# Side-chain swaps in an antibody against peptidyl-prolyl cis-trans isomerase C

The target is peptidyl-prolyl cis-trans isomerase C: MSTIAASHILVEQKFEAEDLLKKLGEGESFADLAKKFSKCPSGQNGGQLGEFGKGQMVLPFEQAAFGLDVDQVSEPVQTQFGYHLILRTK

The starting antibody Fv, numbered sequentially along each chain: VH: QITLKESGPTLVKPTQTLTLTCTFSGFSLGSSDVSVSWIRQPPGKALEWLASIYLTGNKANNPSLKSRLTVTKDTSKNQVVLTMTNMDPVDTATYYCARTPDKPFSPLVFGVWGQGTLVTVSS VL: DIQMTQSPSSLSTSVGDRVTITCRASQGISSYLAWYQQKPGKAPKLLIYAASSLQSGVASRFSGSGSGTDFTFTISSLQPEDVATYFCQQGDDTSSTFGQGTKLEIK

Predicted complex (target, then binder):
């Protein structure tokens, strides 16, 4: 199975992820929002995760990320860590 | 080069609390998307996962031991600490710390291991 | 609680032979399966993760396959330095369990 690349933003509550989707729809940069709002260290680098294959991320994240087209942003994805927005980049 | 090193007592009496520290070199806990785990191995027996602390500070414990285990992370010291209460001779084992690959939200996979420290529980 | 059952428990074979070790999970684990090598007195070393992904720096003679409940670890051509105990391990975001191990020896 091939790999994909993605960026993500992690927030604590679902409504925070929904607010960020609104900001993305208004033209704000995913990378800038990750730097401002993501609870993960990767947020400092615009949320970039690099390339990954199946089995390398927790299942809810994997299923959402592999279901995206390139340049698509997911709906909020719940994991045990909170809520993610995922942007597929390759 | 990334290294992990377990430190703490090698002999503990029954009922005492064990405290083990894992110290990281070549790598910063505060700026990395990794999870850290403790695994033990009784002499001649299978490996047993004990507890993990994730990049976000969330924790998971082996359900059979959960009331006895506490894991904490101190990013300023680049350390993770395991505390295990009410030690018993059956807890005699080599204790390892390990970390996941440098990707967030990795499932529990133990990519880099410390050398291990043998802890003997005996009167 | 997910149990991991390895087969065989021990194996004795010759240099150059193909080695196959299997691991069965008590319930479906998708591809969340890893294989480790452990030599006496040493910590385990990760060889394969995500069922089939080779860890960096690991020789290409090691491979893994499977998904769901049935997984296979293969050494394509056994080398003298491969004498060790091999473990499978499942792990998700909440827990992990290991197989009991397979001791590999050379005849």
């Amino acid at each position: 199975m091939s790999t994909i690349a993605a960026s993500h933003i992690l927030v604590e509550q679902k409504f925070e992820a929904e607010d960020l989707l609104k900001k993305l729809g208004e033209g704000e940069s995913f990378a800038d929002l990750a730097k401002k709002f993501s609870k993960c260290p990767s947020g400092q680098n615009g949320g970039q995760l690099g390339e990954f294959g199946k089995g390398q991320m927790v299942l809810p994240f994997e299923q959402a990320a592999f279901g995206l087209d390139v340049d698509q942003v997911s709906e909020p994805v719940q994991t045990q860590f909170g809520y993610h927005l995922i942007l597929r980049t390759k | 080069q990334i290294t992990l090193k377990e430190s703490g007592p090698t002999l503990v009496k029954p009922t005492q609390t064990l405290t083990l520290t894992c110290t990281f070199s070549g790598f910063s806990l505060g700026s990395s998307d990794v999870s850290v785990s403790w695994i033990r191995q009784p002499p001649g027996k299978a490996l047993e996962w004990l507890a993990s602390i994730y990049l976000t500070g969330n924790k998971a414990n082996n359900p059979s031991l959960k009331s006895r285990l506490t894991v904490t992370k101190d990013t300023s010291k680049n350390q993770v600490v395991l505390t295990m209460t009410n030690m018993d001779p059956v807890d005699t084992a080599t204790y390892y710390c390990a970390r996941t690959p440098d990707k967030p939200f990795s499932p529990l996979v133990f990519g880099v291991w410390g050398q291990g420290t043998l802890v003997t529980v005996s009167s | 609680d997910i149990q991991m059952t390895q087969s065989p428990s021990s194996l004795s074979t010759s240099v150059g032979d193909r080695v196959t070790i299997t691991c069965r999970a008590s319930q479906g684990i998708s591809s969340y399966l890893a294989w480790y090598q452990q030599k006496p007195g040493k910590a385990p070393k990760l060889l394969i993760y995500a069922a089939s992904s080779l860890q960096s720096g690991v020789a290409s003679r090691f491979s893994g396959s499977g998904s769901g409940t049935d997984f296979t670890f293969t050494i394509s051509s056994l080398q003298p330095e491969d004498v060790a105990t091999y473990f499978c391990q499942q792990g998700d975001d909440t827990s992990s369990t290991f197989g009991q191990g397979t001791k590999l020896e050379i005849k």

Every structure, gain, loss and neutral result described here is a computational estimate, not a measurement.

## 1. Light-chain Asp93 to Ile

Light-chain Asp93, in CDR-L3, rests against target Val58 and Gln80, and its backbone hydrogen-bonds to Gln80. With Ile in its place, predicted affinity is essentially unchanged, so the starting design remains the baseline.

Ile keeps both neighbors and reaches target Phe81, but the hydrogen bond disappears. The added nonpolar contact and the lost bond may offset each other.

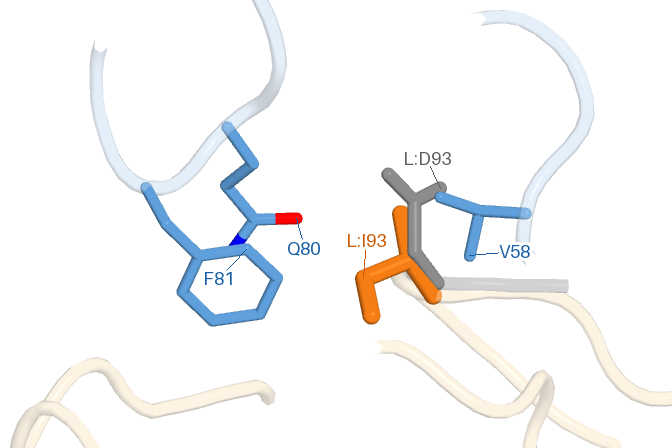
Light-chain Asp93 to Ile, with the old side chain in gray, the new one in orange, and target Val58, Gln80 and Phe81 in blue. Throughout, dashed lines are the polar contacts of just the one model drawn; only those that persist from model to model count as bonds in the text.

## 2. Heavy-chain Ser106 to Phe

This swap puts a large ring in CDR-H3, where heavy-chain Ser106 only grazes target Gln56 and Val58. Predicted affinity holds level, and Ser stays.

Phe merely brushes Gln56, while heavy-chain Lys103 loses its contact with target Phe52. Hydrophobic bulk generally pays when it is buried, and this ring appears to find little to cover.

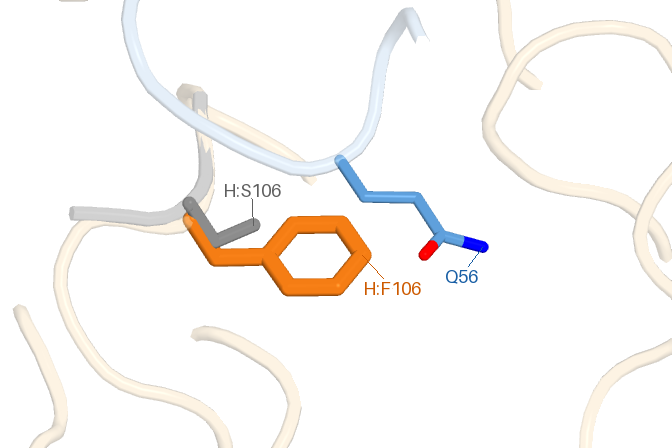
Heavy-chain Ser106 to Phe beside target Gln56.

## 3. Heavy-chain Phe105 to Leu

Heavy-chain Phe105 of CDR-H3 sits among target His8, Leu10, Cys40, Phe81 and His84, and shares a backbone-to-backbone hydrogen bond with target Val58. Swapping it for Leu brings a large predicted gain, and this variant becomes the baseline.

Leu retains His8, Phe81, His84 and the hydrogen bond, but trades Leu10 and Cys40 for target Met57 and Phe61. The smaller, branched side chain may fit this largely hydrophobic pocket better than a flat ring does.

The surroundings shift too. Light-chain Tyr32 gains a hydrogen bond to target Glu62, and heavy-chain Leu55 comes away from target Cys40. Heavy-chain Lys103 gives up its contact with target Phe52 and its hydrogen bond to the backbone of target Glu51.

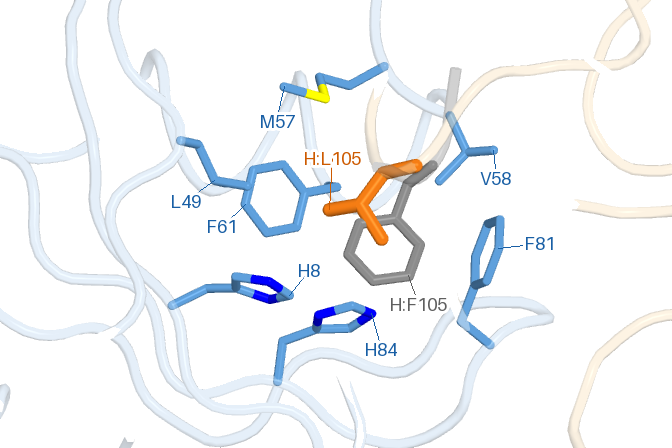
Heavy-chain Phe105 to Leu among target His8, Met57, Val58, Phe61, Phe81 and His84.

## 4. Heavy-chain Leu105 to Asp

Asp now replaces heavy-chain Leu105, which is surrounded by target His8, Met57, Phe61, Phe81 and His84. Predicted affinity decreases sharply, and the baseline keeps Leu.

The variant has no reliably modelled binding arrangement, so its contacts are unknown. Asp resembles Leu in shape, which suggests that the trouble is the cost of stripping water from a charge and placing it among mostly nonpolar neighbors.

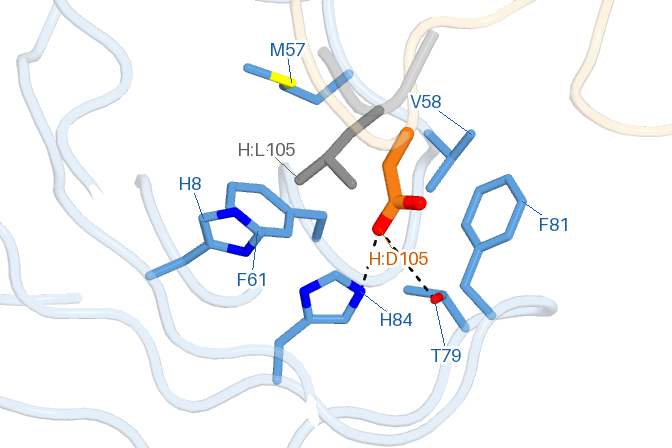
Heavy-chain Leu105 to Asp, shown with target His8, Met57, Phe61, Thr79, Phe81 and His84.

## 5. Heavy-chain Leu55 to Phe

In the baseline, heavy-chain Leu55 of CDR-H2 makes only glancing contact with target Lys39. Changing it to Phe increases predicted affinity, and the swap is carried forward.

The ring lies against target Leu10, Cys40 and Phe81, and heavy-chain Pro104 picks up target Met57. Leu10 and Cys40 are the residues that heavy-chain position 105 released on becoming Leu, so Phe55 plausibly helps by covering that patch from another loop.

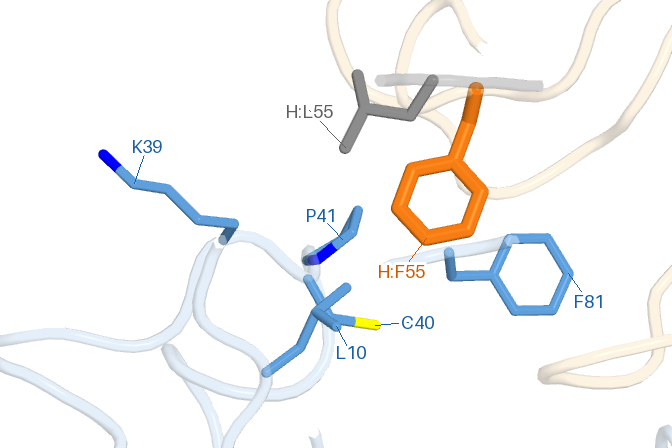
Heavy-chain Leu55 to Phe near target Leu10, Lys39, Cys40, Pro41 and Phe81.

## 6. Heavy-chain Pro104 to Leu

Heavy-chain Pro104, in CDR-H3, leans on target Leu49 and Met57. The Leu variant shows a large predicted loss and is set aside.

Leu still meets Leu49 but not Met57, and a new contact between light-chain Tyr49 and target Gln56 does not compensate. Proline restricts the backbone, so it may also be holding the neighboring heavy-chain Leu105 in position.

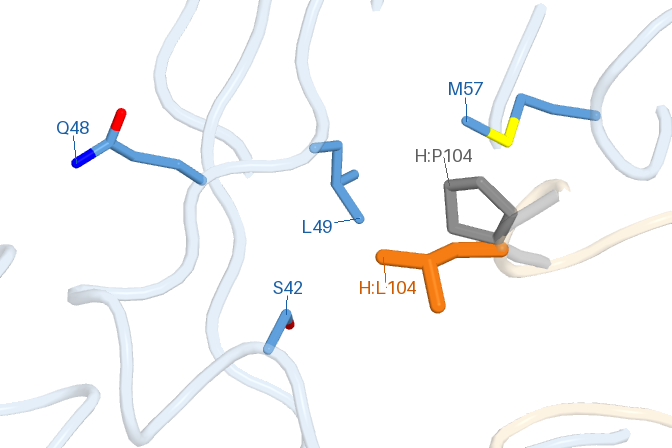
Heavy-chain Pro104 to Leu with target Ser42, Gln48, Leu49 and Met57.

## 7. Heavy-chain Pro104 to Val

Val is closer in size to heavy-chain Pro104, which again starts out against target Leu49 and Met57. Predicted affinity decreases, though less than with Leu, and Pro is retained.

As before, Leu49 is kept, Met57 is lost, and light-chain Tyr49 settles onto target Gln56. Compact, beta-branched Val may imitate proline somewhat better, but neither replacement seems to reproduce the ring's shape and constraint.

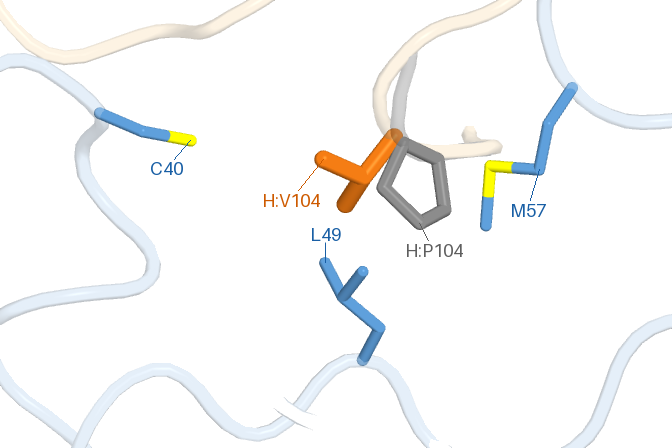
Heavy-chain Pro104 to Val with target Cys40, Leu49 and Met57.

## 8. Heavy-chain Tyr54 to Phe

This swap removes the hydroxyl from heavy-chain Tyr54, a CDR-H2 residue lying against target Gln80 and Phe81. The predicted effect is neutral, leaving the baseline as it is.

Phe holds the same partners, suggesting that the ring does the work. Elsewhere, light-chain Tyr49 gains contact with target Gln56, and light-chain Tyr32 loses its hydrogen bond to target Glu62.

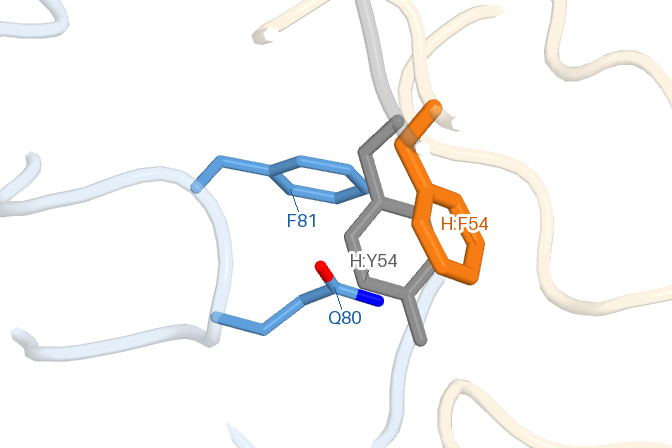
Heavy-chain Tyr54 to Phe beside target Gln80 and Phe81.

## 9. Heavy-chain Asp102 to Glu

Heavy-chain Asp102 belongs to CDR-H3 but has no persistent contact with the target. Lengthening it to Glu leaves predicted affinity about the same, and Asp stays.

Glu finds no partner either, so the same charge probably remains facing water.

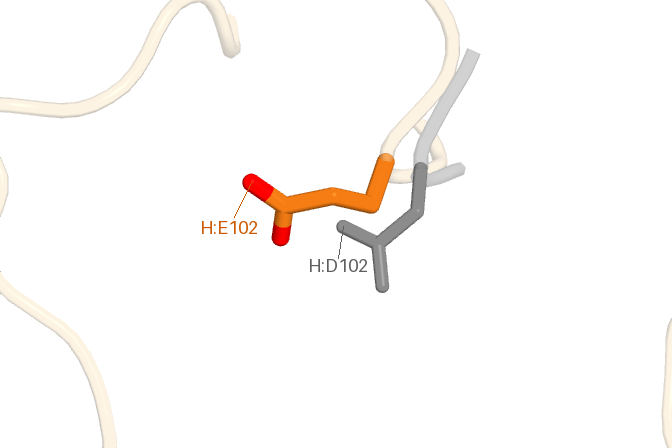
Heavy-chain Asp102 to Glu, with no target residue near enough to draw.

## 10. Heavy-chain Ser35 to Thr

Thr adds a methyl group to heavy-chain Ser35, which lightly touches target Phe81 from CDR-H1. Neither a gain nor a loss is predicted, and the swap is not kept.

The contact with Phe81 remains marginal, so the methyl apparently buries little extra surface.

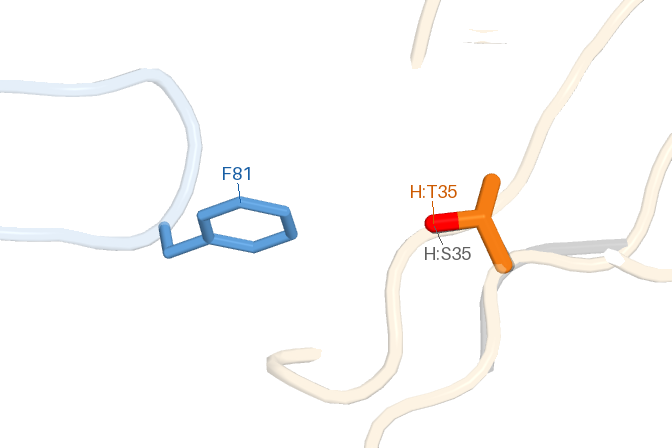
Heavy-chain Ser35 to Thr near target Phe81.

## 11. Heavy-chain Thr56 to Met

Heavy-chain Thr56, in CDR-H2, rests on target Phe81. With the longer Met, predicted affinity hardly moves, and the baseline stands.

Met keeps Phe81 and extends to target Leu10 and Lys39. The contacts alone do not explain the flat result, although immobilizing a flexible side chain may cost as much as the extra packing returns.

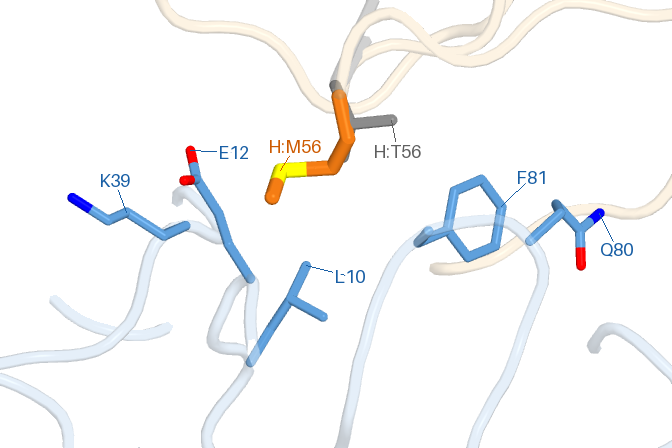
Heavy-chain Thr56 to Met with target Leu10, Glu12, Lys39, Gln80 and Phe81.

## 12. Light-chain Ala50 to Tyr

Light-chain Ala50 of CDR-L2 sits against target Gly55. Swapping it for Tyr produces a predicted loss, so Ala remains.

Tyr touches target Met1 and Lys54 as well as Gly55, yet more contact need not mean a better fit. Ala allows a close approach to the glycine backbone, and a bulky ring may crowd it.

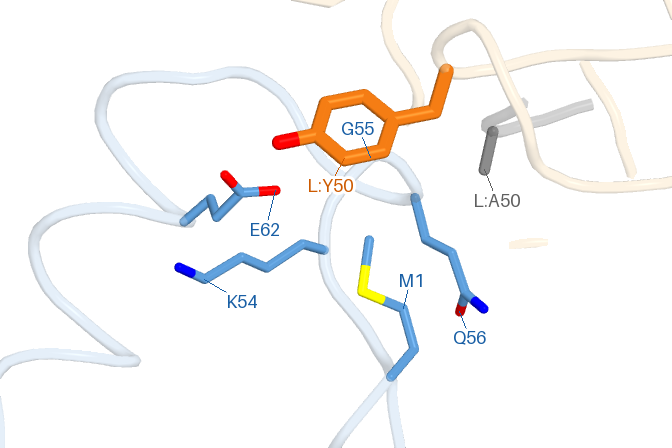
Light-chain Ala50 to Tyr with target Met1, Lys54, Gly55, Gln56 and Glu62.

## 13. Heavy-chain Ser31 to Thr

In CDR-H1, heavy-chain Ser31 just skims target Pro41. The Thr variant roughly matches the baseline in predicted affinity and is not adopted.

Thr skims Pro41 in the same way, as might be expected of a position on the rim of the interface.

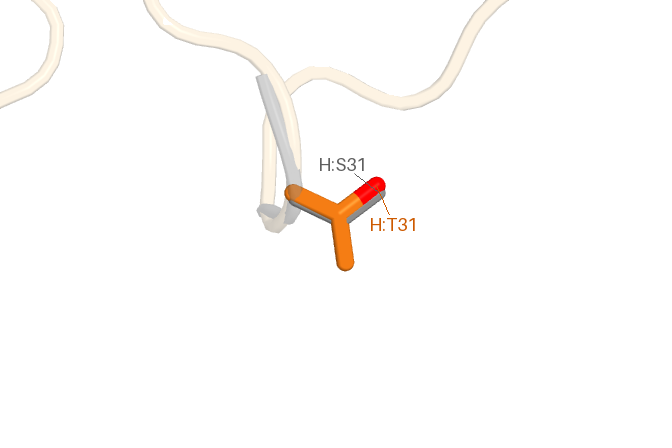
Heavy-chain Ser31 to Thr, with no target residue within drawing range.

## 14. Light-chain Tyr49 to Arg

Arg brings a positive charge to the framework in place of light-chain Tyr49, which is in faint contact with target Gln56. Predicted affinity is steady, and Tyr stays.

Arg engages Gln56 just as loosely. Even a large change in chemistry seems to matter little where so little surface is shared.

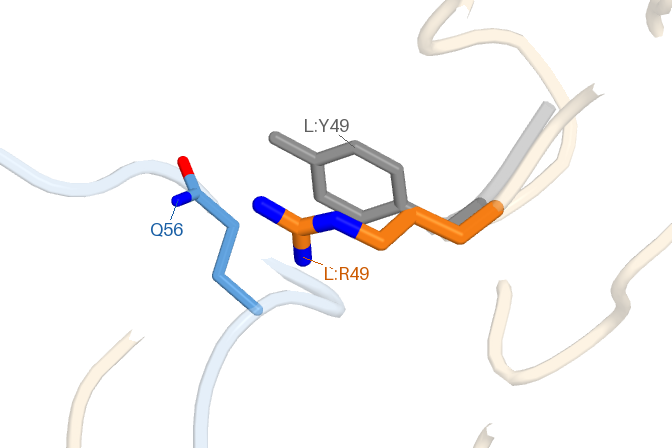
Light-chain Tyr49 to Arg beside target Gln56.

## 15. Heavy-chain Gly30 to Ser

Heavy-chain Gly30, in CDR-H1, makes no lasting contact with the target. Giving it a Ser side chain has no appreciable predicted effect, and the baseline is unchanged.

Ser also stays clear of the target, and the loop apparently tolerates losing glycine's flexibility.

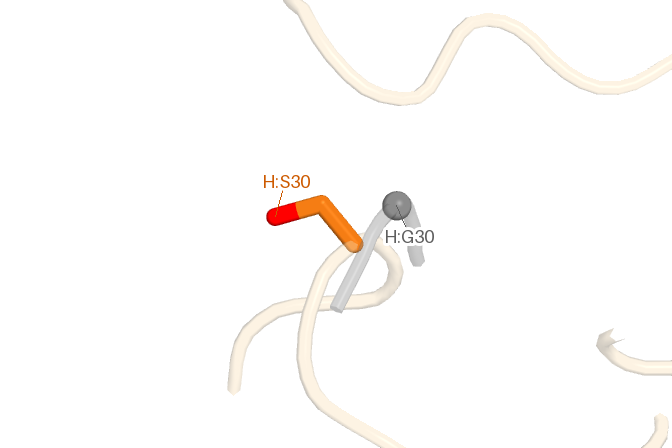
Heavy-chain Gly30 to Ser, with the target too distant to appear.

## 16. Heavy-chain Thr56 to Val

Val keeps the branched shape of heavy-chain Thr56, the neighbor of target Phe81, but exchanges its hydroxyl for a methyl. Predicted affinity stays about where it is, and Thr is retained.

Val also rests on Phe81. Since Thr, Met and Val all fare alike, this contact appears undemanding about length and polarity.

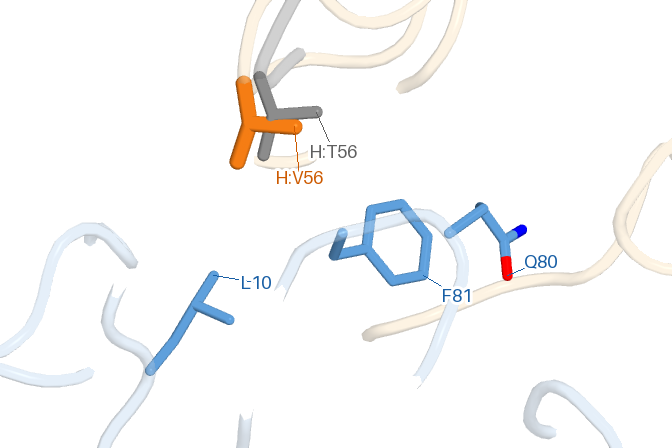
Heavy-chain Thr56 to Val with target Leu10, Gln80 and Phe81.

## 17. Light-chain Asp92 to Tyr

Light-chain Asp92, in CDR-L3, has no consistent partner on the target. With Tyr there, predicted affinity increases, making this variant the baseline.

Tyr reaches target Leu59, and nearby light-chain Thr94 gains contact with target Gln80. The likely benefit is that a large ring covers nonpolar surface that the short, charged Asp leaves unused.

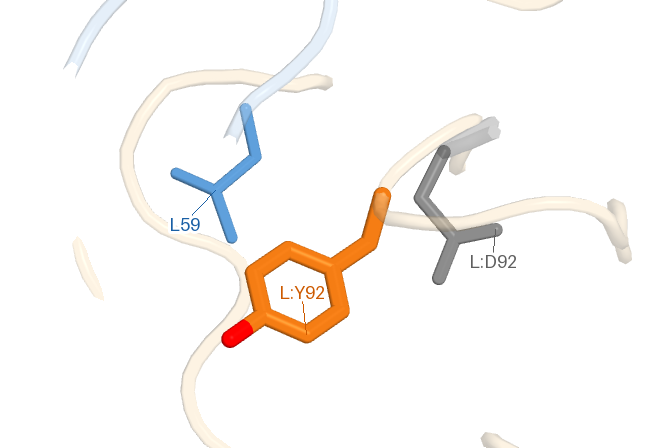
Light-chain Asp92 to Tyr beside target Leu59.

## 18. Heavy-chain Pro107 to Arg

Heavy-chain Pro107 of CDR-H3 lies against target Met57. Replacing it with Arg causes a large predicted loss, and the baseline keeps Pro.

Arg contacts target Gln56, Met57 and Val58 and forms a backbone-to-backbone hydrogen bond with Gln56. Heavy-chain Leu105 also gains target Leu49. Light-chain Tyr32 now presses on target Glu62, but loses its packing against Met57 and its hydrogen bond to the backbone of target Leu59. Loosening the loop and disturbing Tyr32 may outweigh all the additions.

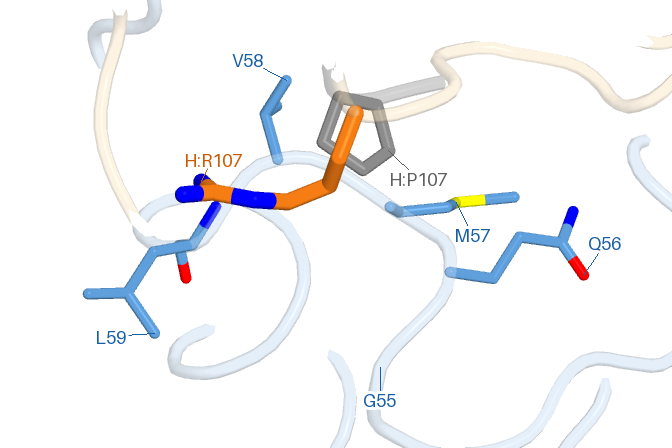
Heavy-chain Pro107 to Arg alongside target Gly55, Gln56, Met57, Val58 and Leu59.

## The resulting design and what the predictions favor

The best design combines heavy-chain Phe105 to Leu, heavy-chain Leu55 to Phe and light-chain Asp92 to Tyr. It shows a large predicted gain over the start, and its interface is modelled with confidence.

Its sequence is: VH: QITLKESGPTLVKPTQTLTLTCTFSGFSLGSSDVSVSWIRQPPGKALEWLASIYFTGNKANNPSLKSRLTVTKDTSKNQVVLTMTNMDPVDTATYYCARTPDKPLSPLVFGVWGQGTLVTVSS VL: DIQMTQSPSSLSTSVGDRVTITCRASQGISSYLAWYQQKPGKAPKLLIYAASSLQSGVASRFSGSGSGTDFTFTISSLQPEDVATYFCQQGYDTSSTFGQGTKLEIK

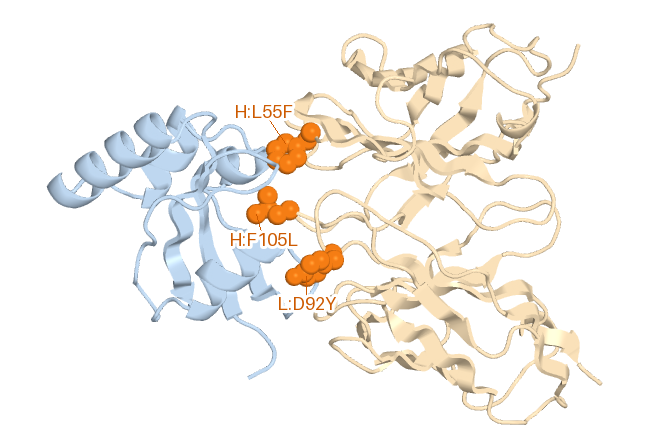
The whole final complex, with the target in pale blue, the antibody in pale orange, and side chains that differ from the start as orange spheres.

At the center, the predictions favor a medium-sized aliphatic side chain at heavy-chain position 105. Leu occupies the pocket formed by target His8, Met57, Phe61, Phe81 and His84 while its backbone bonds to target Val58. Proline is preferred at heavy-chain positions 104 and 107, where it touches target Met57 and probably shapes the loop.

Around that center, aromatic rings are favored where they reach nonpolar surface: heavy-chain Phe55 on target Leu10, Cys40, Pro41 and Phe81, and light-chain Tyr92 on target Leu59. Either Tyr or Phe serves at heavy-chain position 54. Light-chain Tyr32 hydrogen-bonds to target Glu62 and the backbone of Met57 and Leu59, and heavy-chain Asn58 to the backbone of target Gln80, although no swap tests either residue.

The predictions argue against putting Asp in the central pocket, replacing the flanking prolines, or setting a bulky ring at light-chain position 50, where small Ala suits target Gly55. Swaps that leave a side chain at the fringe of the interface or out of its reach make little predicted difference.